Antibody Fv substitutions against a HEPN domain-containing protein

The target was a HEPN domain-containing protein from Methanomicrobiales.

Target sequence: MTDYEEIGDRWIKQAVHDLQIAEKNLSIAGFDSAAFYSHQSVEKLLKGLISVSGRSIPRTHDLERLGVLLECPDEILPDLIDLMGDYQTSRYPDMSEVIPCEYYTEAIARDRIRKAQKIFAVLLYPDGSNP

Starting Fv, numbered sequentially along each chain: VH: QVQLTESGPGLVAPSQSLSITCTVSGFSLTSYDMHWVRQPPGKGLEWLVVINYNGSTAYNSALKSRLSISKDNSKSQVFLKMNSLQTDDTAMYYCARGISMSYWGQGTTLTVSS VL: DIELTQSPATLSVTPGDSVSLSCRASQSVYFLLHWYQQKSHESPRLLIKYITILASGIPSRFSGSGSGTDFTLSINSVETEDFGMYFCQQDQSNPWTFGGGTKLEIK

Folding the sequences together gives this model.
């Protein structure tokens, strides 16, 4: 028997950890890794929330699709779309026109982290009690 | 249908060792993390240890030298051992299921007294 | 160790009142903050996980809020069955710790 709630809790804990790793990479100028972990934290959060709601986790990295499945607020859909490209671009130097460590600046990394933090806030504080 | 039942010796002398068993039913230990948590009389809760669904463990670092957790998936049992008992180990001992500790046993009382 | 400080220690209310219980962490626990209820002579019961998510079977009069280090459990219109102890708990950092508790009692 599959317990979607227990599986979902695994994904949510890892999602929170990945967001912390993204923030640590920013502080050591690991801007490509900060962007990668920003994407990963959000993907894992979305998958974890799907699972705790009693549904099987989709096998996709498409953040927009995951957000639609969760019926996420419209205000974060653009942020999900913006983060989608960082999965491959931040990891694979042959998948883009530039080398990841040269493409990702501090400004880009900070932008990706802020989007991830906003998505966490919106999804975990659904009554609008953003700090 | 989910049940967790702790059993242990009740009364133990100082310096002795404790062995407590959590017997579970209604689920598989291969699918859930299991915790031990204790509560001294009239006091708050203290987390002791977890054994993950796959058998890996994490211990409260302040007690790690005295604690051991194991399980037998086929018998649906989780075991806690604690060495070098002192009177301040007197508490209710609970097992709890899940990463979020969503199901708890009724607890078993341990009294450490000479 | 991450210390969780709950306040007030005791809160005396009449059924129908709305209340808020505070939990403050000594360092950030991010989103890994959970709430438990324990009635007299009973085992703890999970109320809320990840700051805001109600556990299965928990009435909607319970809600959670907060961020980082400052968290609140709210009960809208307290019922007689709600009296007891309330604990916050973090699993951000080992050892996982509980707050000292808030006793909700009838006035």

Nothing was measured in the laboratory; all structures and outcomes were computed predictions.

1. The first candidate changed VL I to L at position 51, I to V at 53 and D to K at 91. VL I51 had packed against target Y125, I53 had grazed target L49 and L124, and D91 had formed a salt bridge with target K13. Predicted binding was much weaker than for the starting sequence. VL L51 kept its packing and V53 grazed target V52, but K91 had no steady partner. Reversing the charge beside a target lysine probably contributed.

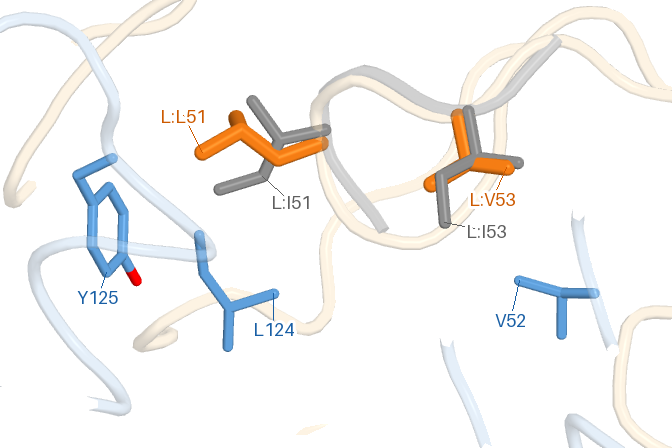
VL I to L at 51 and I to V at 53, with old side chains gray, new ones orange and target V52, L124 and Y125 blue. In every panel, a dashed line is a polar contact in that particular model; some don't hold up in repeat predictions, and the text doesn't count them.

2. VH Y to K at position 32 was paired with VL D to Y at 91. The original tyrosine had hydrogen-bonded to target D3 and rested against D3 and E6, while the aspartate had paired with target K13. Predicted binding was greatly reduced. The complex could not be placed reliably, so no contacts were available to explain the loss.

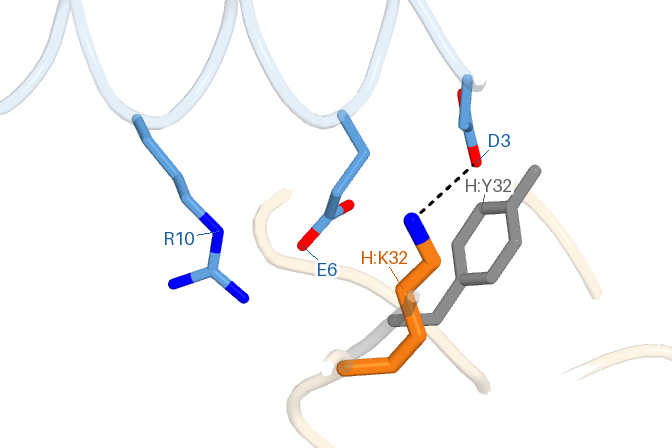
VH Y to K at 32, with target D3, E6 and R10.

3. This candidate combined VH I to T at position 99 with VL Y to W at 30. The isoleucine had touched target E6, D9, R10 and K13, bonding to E6 through its backbone; the tyrosine had touched target Q20 and hydrogen-bonded to E23. Predicted binding was weaker. VH T99 added a hydrogen bond to target E6 but packed only against D9, and VL W30 lay against target L19, Q20 and E23. Losses elsewhere, including the VH D33 backbone bond to target E6, may have outweighed the gains.

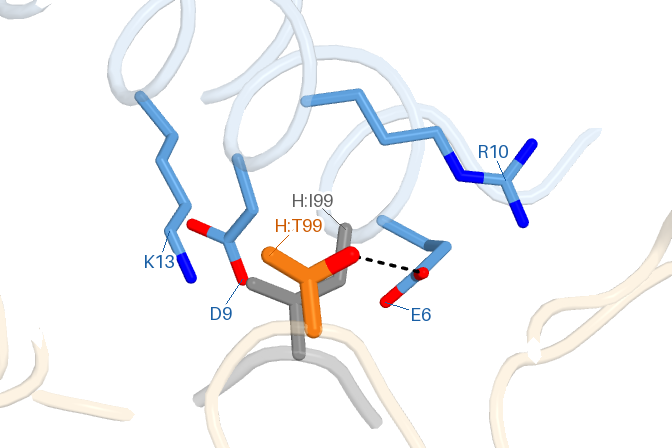
VH I to T at 99, with target E6, D9, R10 and K13.

4. VH received S to A at position 31 and Y to N at 32. The serine backbone had bonded to target R10, and the tyrosine had engaged target D3 and E6. Predicted binding was sharply reduced. VH A31 preserved the backbone bond, whereas N32 scarcely reached the target, suggesting that the tyrosine's ring and hydroxyl mattered.

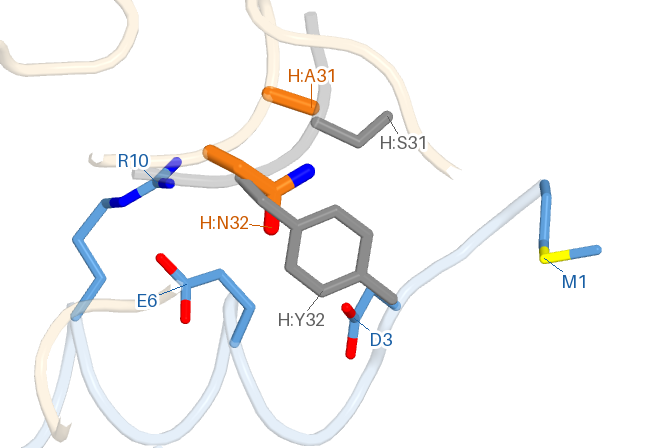
VH S to A at 31 and Y to N at 32, with target M1, D3, E6 and R10.

5. The substitutions were VL F to Y at position 31 and T to S at 52. The phenylalanine had contacted target V16, F120, L124 and Y125; the threonine had touched the last two and bonded to the L124 backbone. Predicted binding was improved, and this became the parent sequence. VL Y31 covered the same hydrophobic patch, while S52 kept the bond and now packed against target P126. A better local fit was plausible, but neither substitution was tested alone.

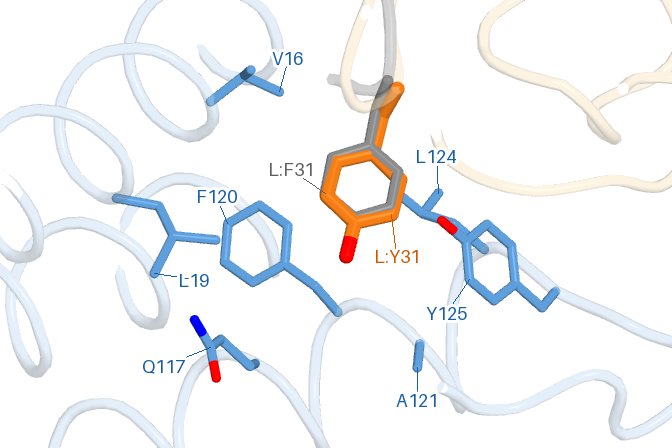
VL F to Y at 31, with target V16, L19, Q117, F120, A121, L124 and Y125.

6. VH S to T at position 31 accompanied VL I to P at 51, replacing residues that had contacted target R10 and Y125, respectively. Predicted binding was essentially unchanged, and the parent sequence was kept. VH T31 retained the backbone bond and added packing against target D3, while VL P51 only brushed target L124. The VH R97 salt bridge to target D3 disappeared, so gains and losses may have balanced.

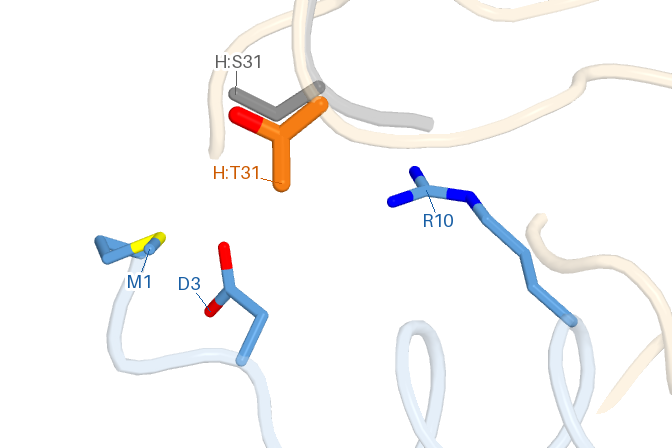
VH S to T at 31, with target M1, D3 and R10.

7. Next came VH R to L at position 97 and VL Y to M at 30. The arginine had paired with target D3, and the tyrosine had engaged target Q20 and E23. Predicted binding stayed about the same, and neither substitution was adopted. VH L97 made no stable contact, while VL M30 lay along target V16, L19 and Q20. Either the polar contacts contributed little or the new packing offset their loss.

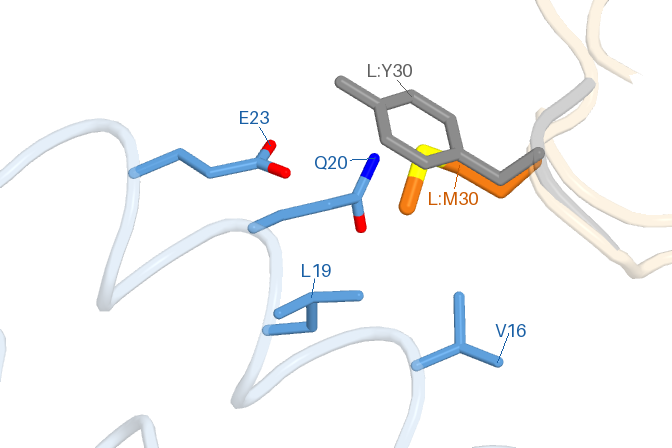
VL Y to M at 30, with target V16, L19, Q20 and E23.

8. VH I to T at position 99 and VL Y to W at 30 returned, alongside VL W to Y at 96. The isoleucine had touched target E6, D9, R10 and K13, and the tyrosine target Q20 and E23; VL W96 had grazed target K13. Predicted binding was stronger, making this the parent sequence. VH T99 and VL W30 repeated their contacts from candidate 3, and VL Y96 hydrogen-bonded to target K13. A hydroxyl accepting a bond from lysine could explain the different outcome, although the substitutions inherited from candidate 5 might also have contributed.

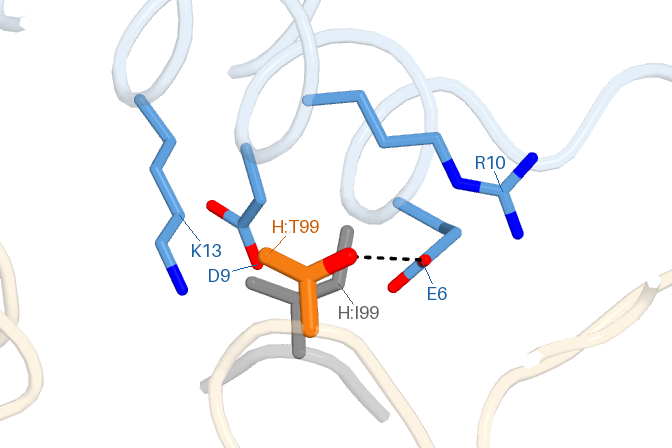
VH I to T at 99, with target E6, D9, R10 and K13.

9. This candidate carried VH S to D at position 31, with VL L to N at 32 and N to V at 94. The serine backbone had bonded to target R10, the leucine had touched target V16, and VL N94 had lacked a steady partner. Predicted binding was effectively unchanged, so the parent sequence remained. VH D31 kept the bond and reached target M1, VL N32 skimmed target V16 and Q20, and VL V94 stayed unengaged. These positions appeared tolerant.

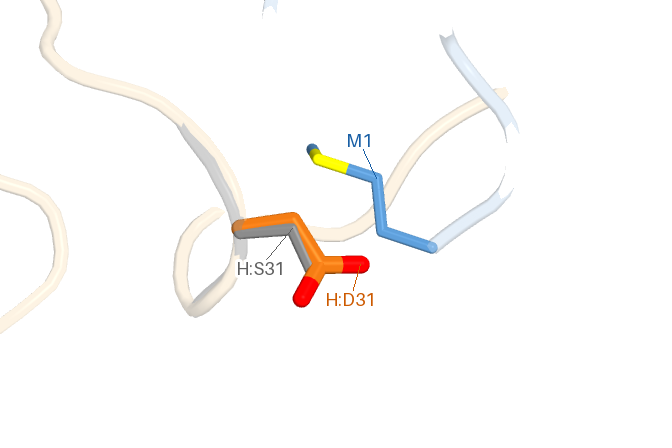
VH S to D at 31, with target M1.

10. VH T to M at position 99 was combined with VL Y to A at 31 and I to P at 53. The threonine had engaged target E6 and D9, the tyrosine the hydrophobic patch, and the isoleucine target L49 and L124. Predicted binding was reduced. In a shifted pose, VH M99 touched target D9, R10 and K13 but lacked the side-chain bond to E6. VL A31 retained only target Y125, and VL P53 only target L124. Poorer coverage of the patch was a likely contributor.

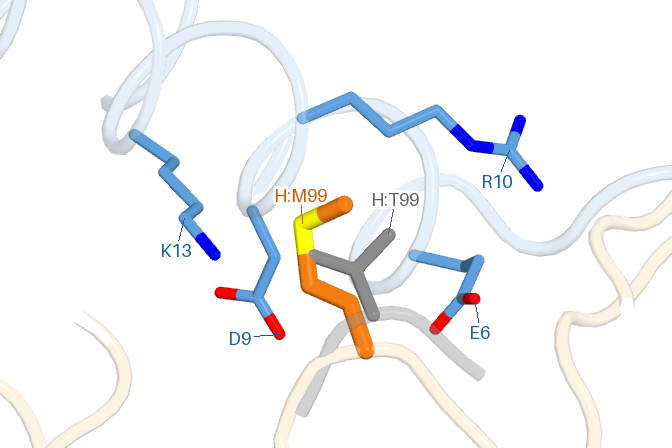
VH T to M at 99, with target E6, D9, R10 and K13.

11. VH T to F at position 99 joined VL Y to G at 31 and I to L at 51. The old residues had contacted target E6 and D9, the hydrophobic patch, and target Y125, respectively. Predicted binding was far weaker. VH F99 made the same contacts as methionine had, VL L51 stayed against target Y125, and VL G31 offered only a backbone bond to that residue. Uncovering the patch and removing the threonine hydroxyl may both have been costly.

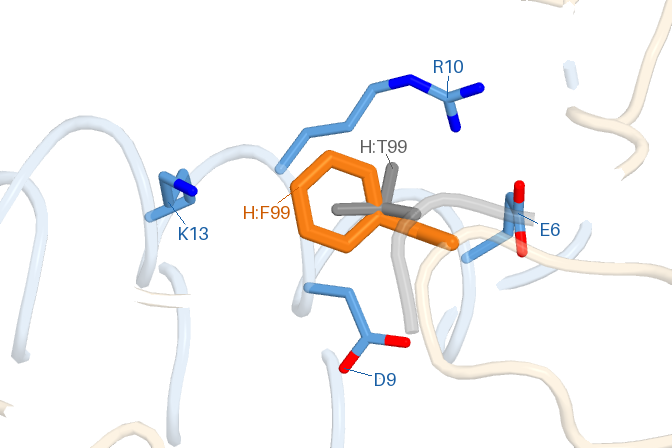
VH T to F at 99, with target E6, D9, R10 and K13.

12. VH S to T at position 100 and VL Q to N at 92 replaced residues hydrogen-bonded to target D9 and Q20, respectively. With predicted binding roughly unchanged, the parent sequence was retained. Both bonds survived, and VH T100 added packing against target D9. Preserving the hydroxyl and amide groups probably accounted for the tolerance.

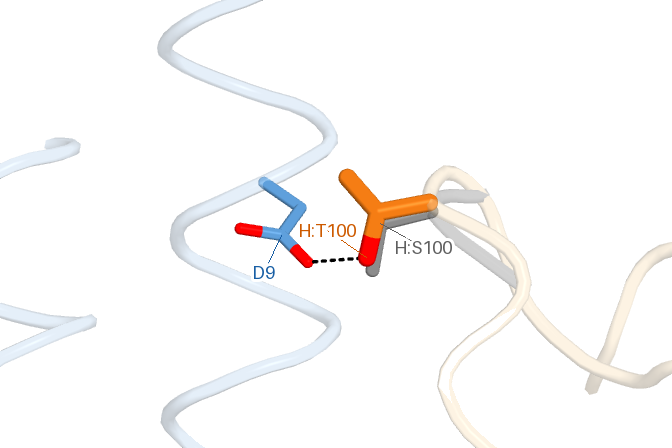
VH S to T at 100, with target D9.

13. The candidate had VH T to E at position 99, plus VL Y to F at 50 and I to P at 53. The threonine had engaged target E6 and D9, the tyrosine target D9 and I12, and the isoleucine target L49 and L124. Weaker binding was predicted. VH E99 formed a salt bridge with target K13, but VL F50 lost the bond to the target D9 backbone, and VL P53 barely reached target L124. VL S52 also lost its bond. These losses, or added negative charge near target E6 and D9, may have outweighed the bridge.

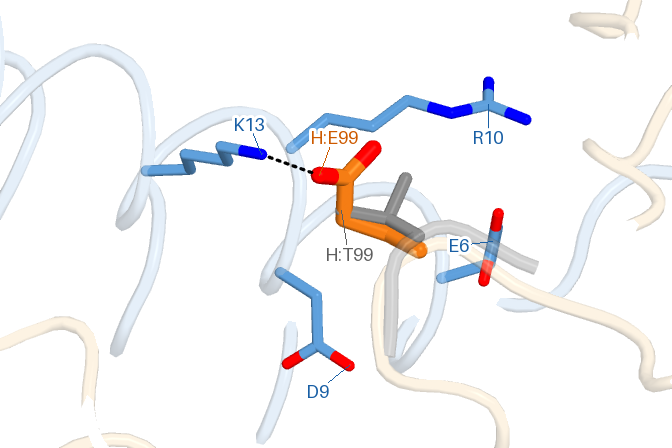
VH T to E at 99, with target E6, D9, R10 and K13.

14. VH received G to N at position 98 and S to G at 100. The glycine had grazed target E6, and the serine had hydrogen-bonded to target D9. Predicted binding was greatly reduced. VH N98 bonded to target E6, but neither VH G100 nor T99 held target D9. Losing that hold, perhaps with altered loop flexibility from moving the glycine, was a plausible cause.

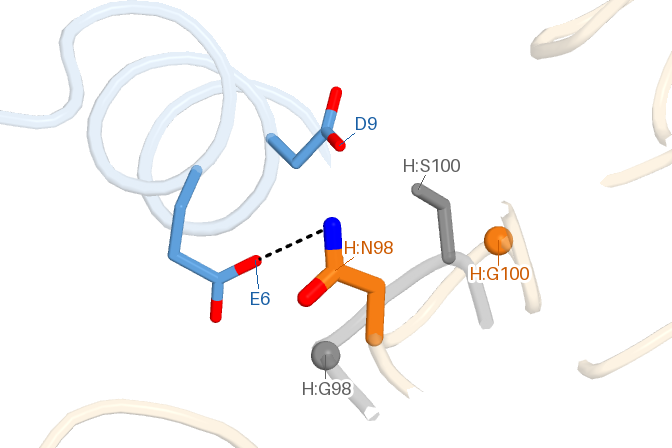
VH G to N at 98 and S to G at 100, with target E6 and D9.

15. VL substitutions were Y to R at position 31, S to W at 56 and Y to F at 96. VL Y31 had covered the hydrophobic patch, the S56 backbone had bonded to target E5, and Y96 had bonded to target K13. Much weaker binding was predicted. No dependable pose emerged, so any penalty from charge in the patch, added bulk or the missing hydroxyl remained conjecture.

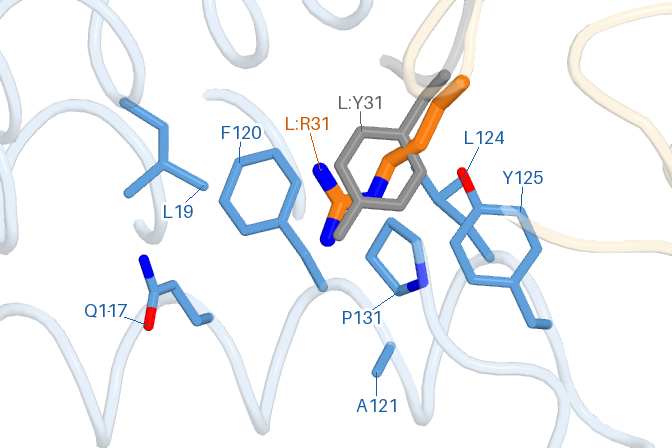
VL Y to R at 31, with target L19, Q117, F120, A121, L124, Y125 and P131.

16. VL Y to L at position 31 and I to V at 51 replaced residues lying against the hydrophobic patch and target Y125, respectively. Predicted binding was sharply reduced. Both new residues kept the same partners, so the contacts did not explain the result. Since proline had been tolerated at VL 51, a preference for a broad aromatic ring at VL 31 seemed the likelier cause.

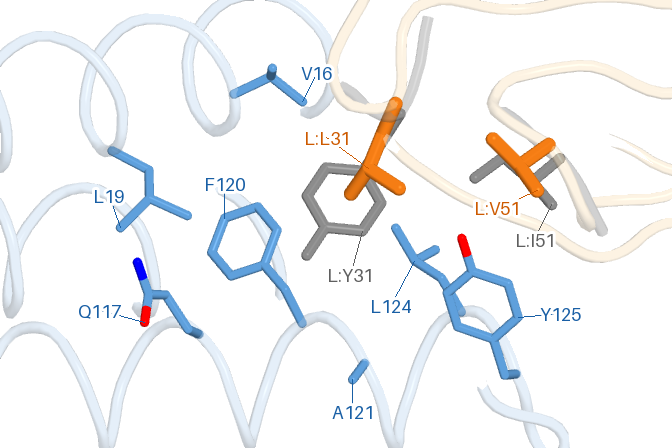
VL Y to L at 31 and I to V at 51, with target V16, L19, Q117, F120, A121, L124 and Y125.

Candidate 8 was the best overall, with a confidently modelled interface and stronger predicted binding than the start. It carried VH I to T at position 99, and VL Y to W at 30, F to Y at 31, T to S at 52 and W to Y at 96.

Final Fv: VH: QVQLTESGPGLVAPSQSLSITCTVSGFSLTSYDMHWVRQPPGKGLEWLVVINYNGSTAYNSALKSRLSISKDNSKSQVFLKMNSLQTDDTAMYYCARGTSMSYWGQGTTLTVSS VL: DIELTQSPATLSVTPGDSVSLSCRASQSVWYLLHWYQQKSHESPRLLIKYISILASGIPSRFSGSGSGTDFTLSINSVETEDFGMYFCQQDQSNPYTFGGGTKLEIK

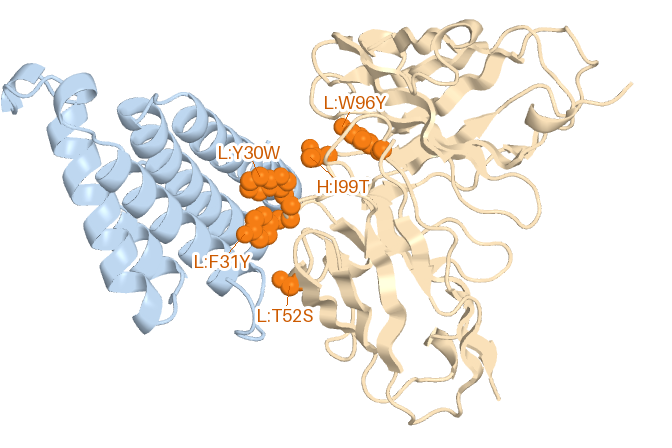
The final complex, with the target pale blue, the Fv pale orange and substituted side chains as orange spheres.

Because substitutions were always grouped, the preferences at single positions were inferred. The predictions favored an aromatic residue at VL 31 against target V16, F120, L124 and Y125, supported by VL S52 and I53, with VL W30 covering target L19, Q20 and E23. On the charged surface, they favored tyrosine at VH 32 for target D3 and E6, and small hydroxyl side chains at VH 99 and 100 for target E6 and D9. VL K49 and Y50 also held target D9, while an acid at VL 91 and tyrosine at VL 96 suited target K13. VH T99 and VL W30 were favored only in the company of VL Y31, S52 and Y96. VH 31 and 97 and VL 32 and 94 appeared more permissive. The predictions argued against non-aromatic residues at VL 31 or VH 32, removal of the VL 91 acid or VH 100 hydroxyl, and proline at VL 53.